The target is dipicolinate synthase from Eubacteriales, possibly a single domain of it.

Target sequence: MKHTLTFALAGGDVRQAYLGGLLAADGAQVRTIGLERSGTELEAGGAPRTLFAEADVILLPIPVMGTRGRLNAPLANAPYKLTDVLDAIPAGKPVYGGSVPRMVRDMAARRGIEVQDYLEREELALLNAIPTAEGAIQIAMEELPVTLHGLPVLVIGAGRIGTALAPRLRGLGAHVTVSARRYDDFARIRSGGYHYLDTRRLAGQLHAFPLVINTVPSPVLTRRVLADCAPDTLVIDLASGKGGVADDAGDLCRVIHALSLPGRVAPRSAAAAIYDTVCHMLEEEGLL

Starting minibinder: SEEKEEELDKEVEKAVEKMMEEFKEEGIYDEENLSDEQLDEIKQRIAFFLYAKMPDDAEKDEIKDDMDEIYKDVYKEVAKFVREEYN

A model of the two together, with the target as the first chain:
């Protein structure tokens, strides 16, 4: 880093601490709030208003919003109200965070702040699919009493996560079927050597699959679809938000809704992906 | 404490339901014009601002009174959003 930049890091889990370490190793000055329990050697910031005024760039966590109106800061000694954090940021300051809800963008905009969402970057979404796929497979291996070798597995969705999952499962010897909704995706699945199904026509198909891994963030696993599951079928739902299991269907089979796998499975690798992405965004804006 | 947070969550749920009924009664939104997703967004904003305005040091037995004190301000804030976005 040719020019010494000062970063203020607020909140976050161990990924945020690793991110700060990467920035510091690259020559940046890094100060933190809300990471007191992380074990980091990074310099603690003082009062948020002073910290943010002195910083060149502010990094909010991933996700930005925690529970009960708070900044996401599980490693803090005390909670931070998200509105207090935003009030402390000078208007026009460069601010980045991961997973920035519309409500947070609106509150920031009222204060003259644009929070740029690095999770909207395609490069980060693709890199995060790797630990997500590995974490899903880890859960499957821990929770099933059988090997994945020879096992029929349905992957619902042919997007970033499904594309990462299918070849990894096949590498372990699983018999992989991928579902999608578009005819060109059917062709891609077949070209990749996988069996395919239409996500819109899964009813009557699930009895064949002791393992189902969903990646689609809409309620594609309805009661009608899940009614066909064998009693011991495991569903791993990787989709964000409410996931892919319909509200009235979660009792029909064993469901594990696995959120936030990159940070849980491989926090150092996840932080490196965020680091690369944020650095690219800063370069594009001429700040780096 | 865990008991305090559970009581707060319960009071927030009650306040969200009450405010949604009042919005409907006062004509702030028209059910025929909003999707379930849009209604959920309104509920989420109500909950967020109730939590954000709740005093940090409120004790379990003070939560209901503190909720009553902030309710009107949250109502005004979210009603303004709904009118601007969905009306």
């Amino acid at each position: 880093m040719k020019h010494t930049l000062t970063f203020a890091l607020a909140g976050g889990d161990v990924r945020q601490a690793y991110l700060g370490g990467l920035l510091a190793a690259d020559g940046a000055q890094v100060r933190t709030i809300g990471l007191e329990r992380s074990g980091t050697e990074l310099e603690a910031g003082g009062a948020p208003r002073t910290l943010f005024a002195e910083a060149d760039v502010i990094l909010l966590p991933i996700p930005v919003m925690g529970t009960r109106g708070r900044l996401n800061a599980p490693l803090a000694n005390a909670p931070y109200k998200l509105t207090d954090v935003l009030d402390a940021i000078p208007a026009g300051k460069p601010v980045y965070g991961g997973s920035v809800p519309r409500m947070v963008r609106d509150m920031a905009a009222r204060r003259g702040i644009e929070v740029q969402d690095y999770l909207e970057r395609e490069e980060l979404a693709l890199l995060n699919a790797i630990p997500t796929a590995e974490g899903a497979i880890q859960i499957a291996m821990e929770e099933l009493p059988v090997t994945l070798h020879g096992l029929p597995v349905l992957v619902i969705g042919a997007g970033r996560i499904g594309t990462a999952l299918a070849p990894r499962l096949r590498g372990l010897g699983a018999h992989v079927t991928v579902s999608a909704r578009r005819y060109d995706d059917f062709a891609r699945i077949r070209s990749g050597g996988y069996h395919y199904l239409d996500t819109r026509r899964l009813a009557g198909q699930l009895h064949a699959f002791p393992l189902v891994i969903n990646t689609v963030p809409s309620p594609v696993l309805t009661r009608r679809v899940l009614a066909d599951c064998a009693p011991d079928t495991l569903v791993i739902d990787l989709a964000s938000g409410k996931g892919g299991v319909a509200d009235d269907a979660g009792d029909l089979c064993r469901v594990i809704h696995a959120l936030s796998l990159p940070g849980r499975v491989a926090p150092r690798s996840a932080a490196a992906a965020i680091y690369d992405t944020v650095c690219h965004m800063l370069e594009e804006e001429g700040l780096l | 404490s865990e008991e305090k947070e559970e009581e707060l969550d319960k009071e927030v749920e009650k306040a969200v339901e009450k405010m949604m009924e009042e919005f409907k009664e006062e004509g702030i939104y028209d059910e025929e014009n909003l999707s379930d997703e849009q209604l959920d967004e309104i509920k989420q904003r109500i909950a967020f601002f109730l939590y954000a305005k709740m005093p940090d040091d409120a004790e379990k037995d003070e939560i209901k009174d503190d909720m009553d004190e902030i309710y009107k301000d949250v109502y005004k804030e979210v009603a303004k959003f709904v009118r601007e976005e969905y009306n």

Every structure and every effect on binding described here comes from computation, not experiment.

## Trial 1

The binder mutations are Q44→M/F48→E/A52→G, all in helix 2. Q44 grazes target M103, and A52 makes a backbone hydrogen bond to target K81. F48 packs against target M65, G69, L82, T83, M103 and M107.

The variant's predicted grip on the target loosens sharply, and no reliable pose emerges. Placing a charge against a largely nonpolar patch is a likely cause, though glycine may also destabilize the helix. The starting design remains the baseline.

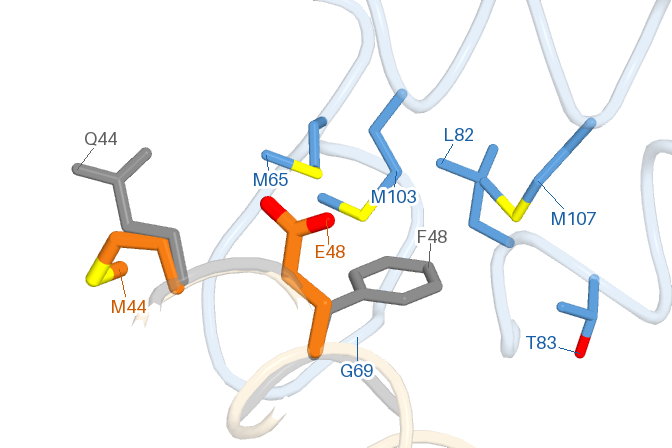
F48→E and Q44→M, overlaid on the earlier pose near target M65, M103 and M107, with old side chains gray, new ones orange and target residues blue. In every panel, a dashed line is a polar contact in that particular model; the text follows the consensus of the predictions, so the two can differ.

## Trial 2

In E41→D/F48→L/E85→W, both glutamates give up salt bridges to target R102, and F48 is again replaced.

With these mutations, affinity will probably fall steeply. L48 reaches only target G69, M103 and M107. D41 skims R102 and M103, while W85 packs on R102. Binder F49 and E77 also lose their contacts. Thinner packing and lost charge pairs could both contribute.

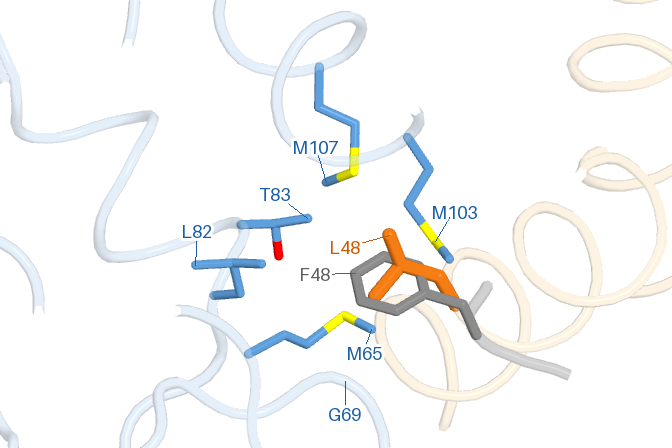
F48→L among target M65, G69, L82, T83, M103 and M107.

## Trial 3

Y51→Q/Y86→W changes a helix 2 tyrosine that packs on target R68 and a helix 3 tyrosine that brushes target R102.

Provided both are present, the binder's hold is expected to loosen greatly. Q51 still packs on R68 and adds a hydrogen bond to the target's G69 backbone, while W86 only brushes R102. These contacts do not explain the loss.

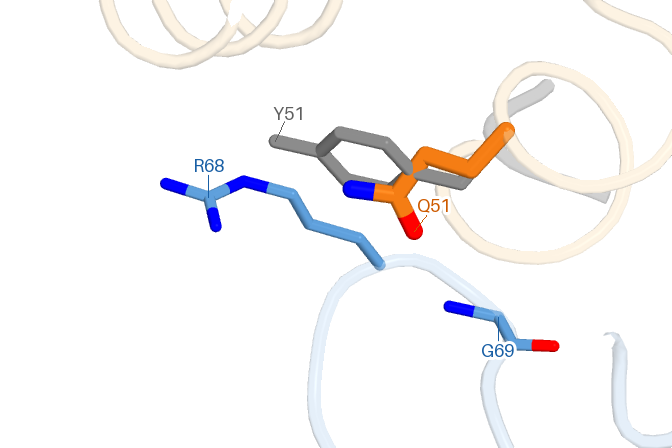
Y51→Q beside target R68 and G69.

## Trial 4

Next is E5→D/Q44→N/R45→D. E5, in helix 1, packs on target R68 and forms salt bridges with R68 and R70. Q44 grazes target M103. R45, in helix 2, packs on M103 and pairs with target D106, despite lying near the positive R102.

Against the baseline, this variant loses heavily on predicted affinity. D5 keeps R68 but not R70, and N44 has no stable contact. D45 still packs on M103 but cannot pair with D106, which now has binder E85 nearby. Reversing the charge at 45 plausibly mismatches this acidic spot.

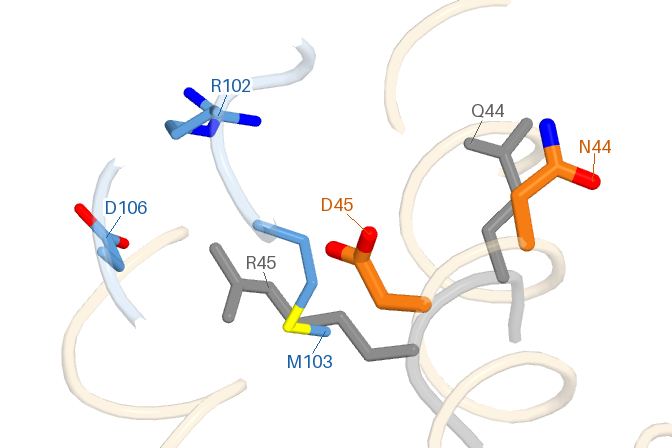
R45→D and Q44→N near target R102, M103 and D106.

## Trial 5

E5→L/E77→L replaces two acids: E5, paired with target R68 and R70, and E77 in helix 3, paired with target R110.

Predicted affinity goes up, and this variant becomes the baseline. L5 packs on R68, while L77 makes no lasting contact. The lost salt bridges are evidently dispensable in the model, perhaps because exposed ion pairs gain little over contact with water. Neither mutation can be credited separately.

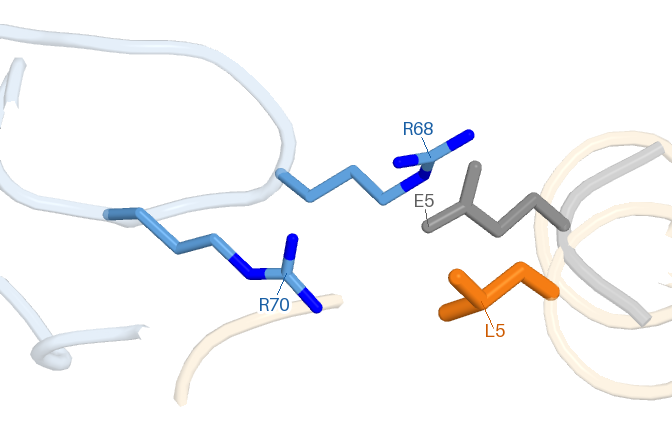
E5→L beside target R68 and R70.

## Trial 6

The mutations are D9→Y/E41→V/R45→I. D9, in helix 1, forms a salt bridge with target R68, as E41 does with target R102 and R45 with target D106.

Here the prediction is that binding is far down, with no dependable pose. Removing charge pairs at both the R68 loop and the R102 helix may leave too little to orient the binder.

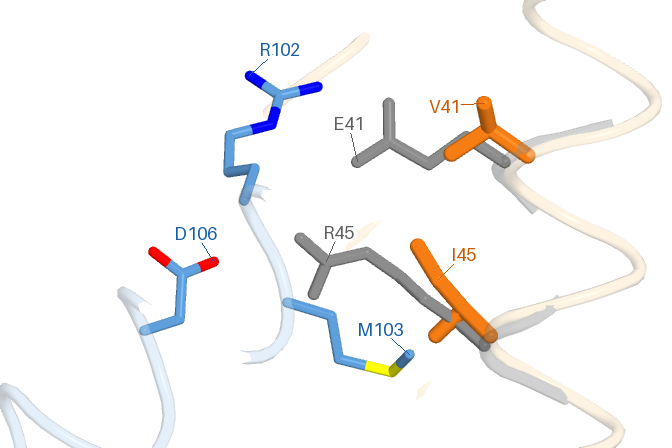
R45→I and E41→V, overlaid on the earlier pose near target R102, M103 and D106.

## Trial 7

L5→F/R45→L/M54→F alters the packing on target R68, the residue facing target M103 and D106, and a loop methionine with a backbone hydrogen bond to target K81.

The modelled grip loosens drastically, and the binder cannot be placed with confidence. Leucine cannot pair with D106, which may matter, although either phenylalanine could share the blame.

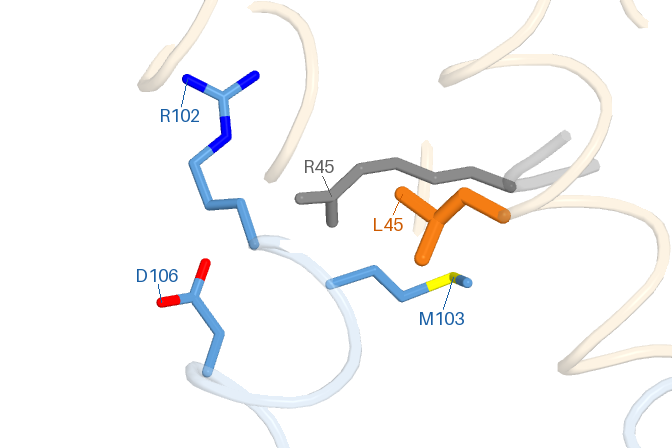
R45→L near target R102, M103 and D106.

## Trial 8

In F49→A/F81→E, the helix 2 ring being replaced packs on target M107. The helix 3 ring now only grazes target R102.

In this event, affinity will probably drop a long way. A49 makes no stable contact, and E81 gains a salt bridge to target R110. The rings may also support the binder's own fold, a role that a new ion pair would not fill.

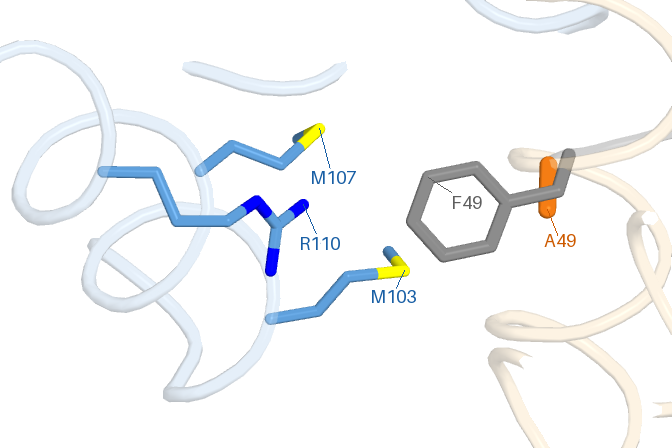
F49→A near target M103, M107 and R110.

## Trial 9

The mutations are L5→W/E41→D/A52→S. L5 packs on target R68, E41 pairs with target R102, and A52 has its backbone hydrogen bond to target K81.

With all three present, the hold is predicted to tighten, and this variant becomes the baseline. W5 packs on R68, binder E2 gains a salt bridge to it, and D41 packs on R102 without pairing. S52 has no stable contact. Binder F48 loses target L82, F49 loses M107, and M54 loses K81. Tryptophan's broad face suits arginine and may help, but its effect is not isolated.

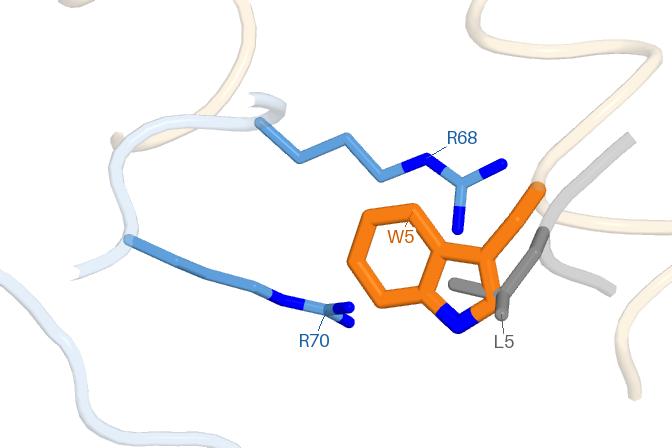
L5→W beside target R68 and R70.

## Trial 10

Next is E6→K/D9→V/Y86→H. E6 brushes target R68, and D9 pairs with it. In the current baseline, Y86 both packs on and hydrogen-bonds to target R102.

Against the baseline, the variant loses badly on computed affinity and has no trustworthy pose. Removing two acids and adding a lysine probably makes helix 1 a poorer partner for R68. Histidine may also fall short of R102.

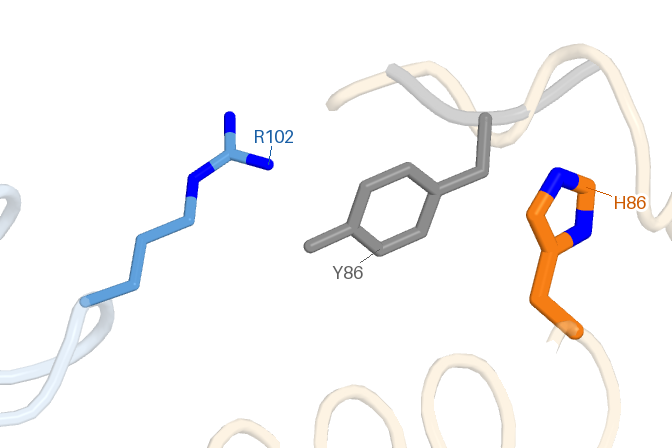
Y86→H, overlaid on the earlier pose beside target R102.

## Trial 11

W5→F/E6→S/E85→S changes W5, which packs on target R68, E6, which grazes it, and E85, which forms a salt bridge with target R102.

Predicted affinity is sharply down, and the pose is uncertain. A smaller ring and fewer acids may weaken contact with both arginines. Both F5 variants fare poorly, so an aromatic ring here is no guarantee.

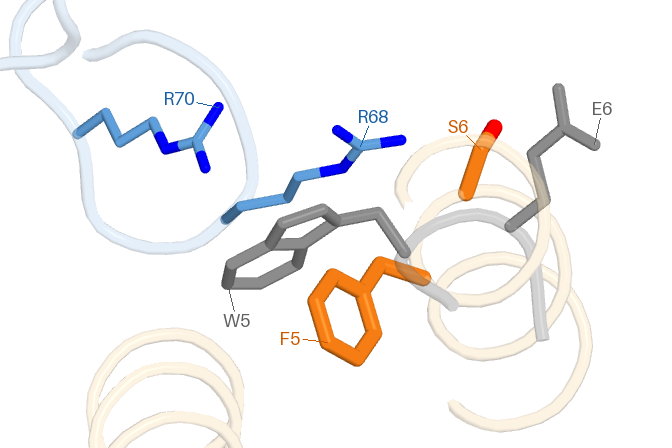
W5→F and E6→S, overlaid on the earlier pose near target R68 and R70.

## Trial 12

D9→N/R45→P replaces the salt-bridge partners of target R68 and D106, respectively.

The prediction this time is much weaker binding, without a credible pose. Asparagine keeps aspartate's shape but not its charge. Proline lacks both the positive charge and the backbone NH that a helix needs, so it may also distort helix 2.

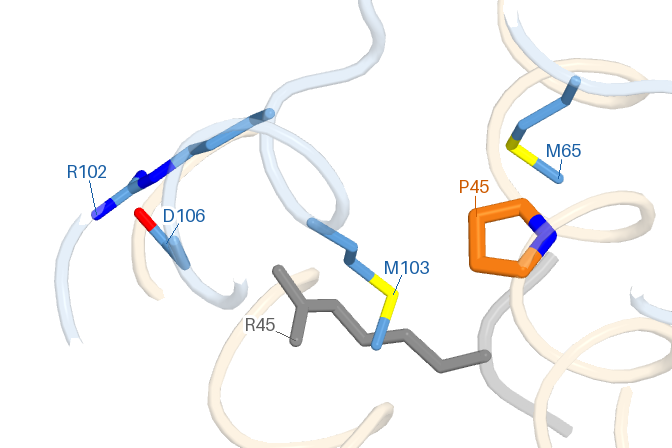
R45→P near target M65, R102, M103 and D106.

## Trial 13

In F48→M/Y86→F, the original F48 contacts target M65, G69, T83, M103 and M107. Y86 packs on and hydrogen-bonds to target R102.

The variant's predicted grip slackens considerably. M48 keeps G69, M103 and M107 and picks up L82, but misses M65 and T83, as leucine did. F86, lacking the hydroxyl, only skims R102. Ring shape at 48 and the hydrogen bond at 86 may both matter.

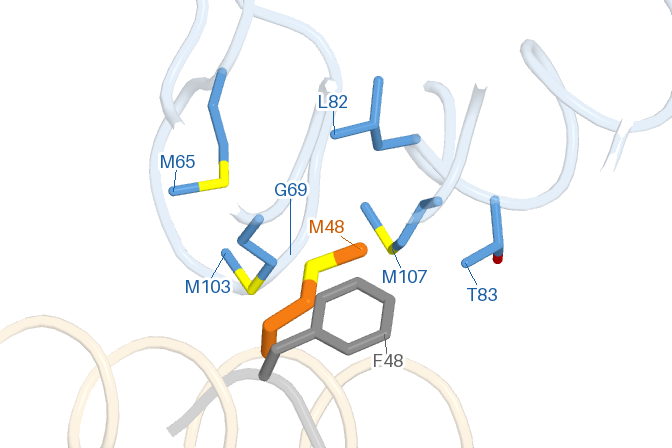
F48→M among target M65, G69, L82, T83, M103 and M107.

## Trial 14

E2→D/R45→K/Y86→D shortens the helix 1 acid paired with target R68, swaps the base paired with target D106, and replaces the tyrosine on target R102.

Given these mutations, affinity will probably decrease greatly, and no reliable pose is found. Positions 2 and 45 keep their charges, so reach and geometry may count too. The loss of Y86 could equally be responsible.

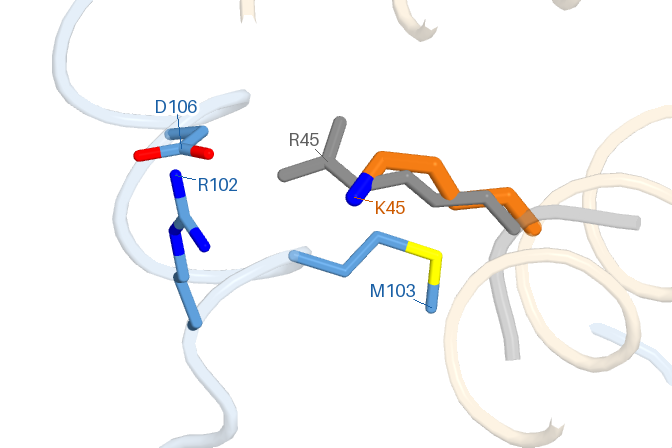
R45→K near target R102, M103 and D106.

## Trial 15

E2→R/Y51→F changes two neighbors of target R68: E2 pairs with it, and Y51 packs on it.

Provided both are present, the hold is expected to loosen markedly. F51 still packs on R68, whereas R2 has no stable contact. Charge reversal beside the target arginine is the more visible explanation, though the missing hydroxyl may contribute.

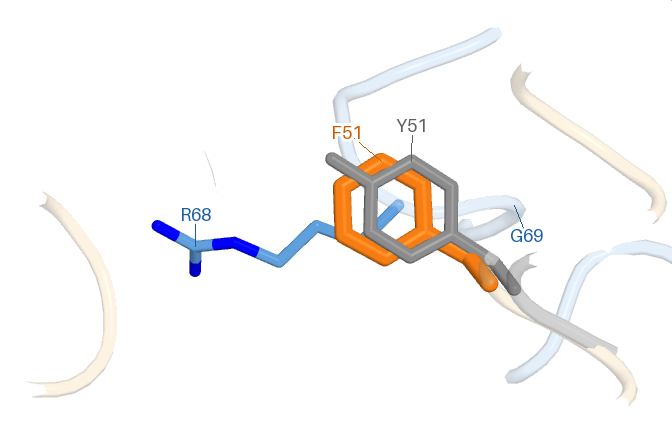
Y51→F beside target R68 and G69.

## What the target wants

The best design comes from trial 9 and carries E5→W/E41→D/A52→S/E77→L relative to the start. Its predicted binding is far better than the starting design's, and its interface is modelled with confidence.

Final sequence: SEEKWEELDKEVEKAVEKMMEEFKEEGIYDEENLSDEQLDDIKQRIAFFLYSKMPDDAEKDEIKDDMDEIYKDVYKLVAKFVREEYN

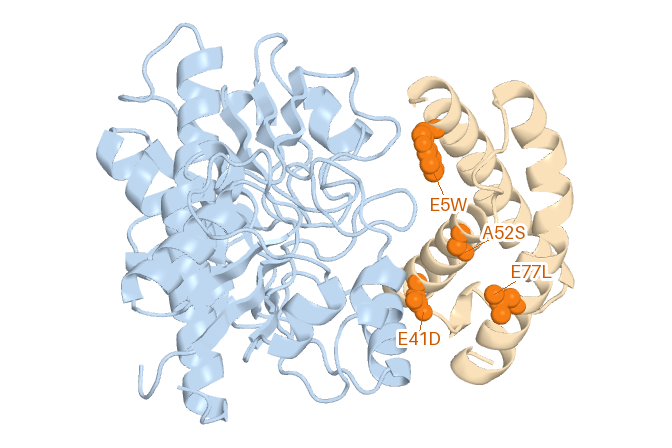
The final complex, with the target pale blue, the binder pale orange and side chains that differ from the start as orange spheres.

Because mutations always come in groups, the preferences at single positions are inferences. The predictions favor phenylalanine at binder position 48, spanning the patch formed by target M65, G69, T83, M103 and M107. Beside it they favor R45, which packs on target M103 and pairs with D106; every variant replacing either residue fares much worse.

The target's two key arginines appear to want both packing and negative charge. Loop residue R68 takes the rings of binder W5 and Y51 and the acids E2 and D9. Helical R102 takes a salt bridge from binder E85, packing from D41, and both packing and a hydrogen bond from Y86.

The predictions disfavor acids at 45 or 48, bases near target R68, proline within helix 2, and removing F49 and F81 together. They tolerate losing the salt bridges at binder positions 5, 41 and 77, so simply adding charge pairs is a poor guide to this target.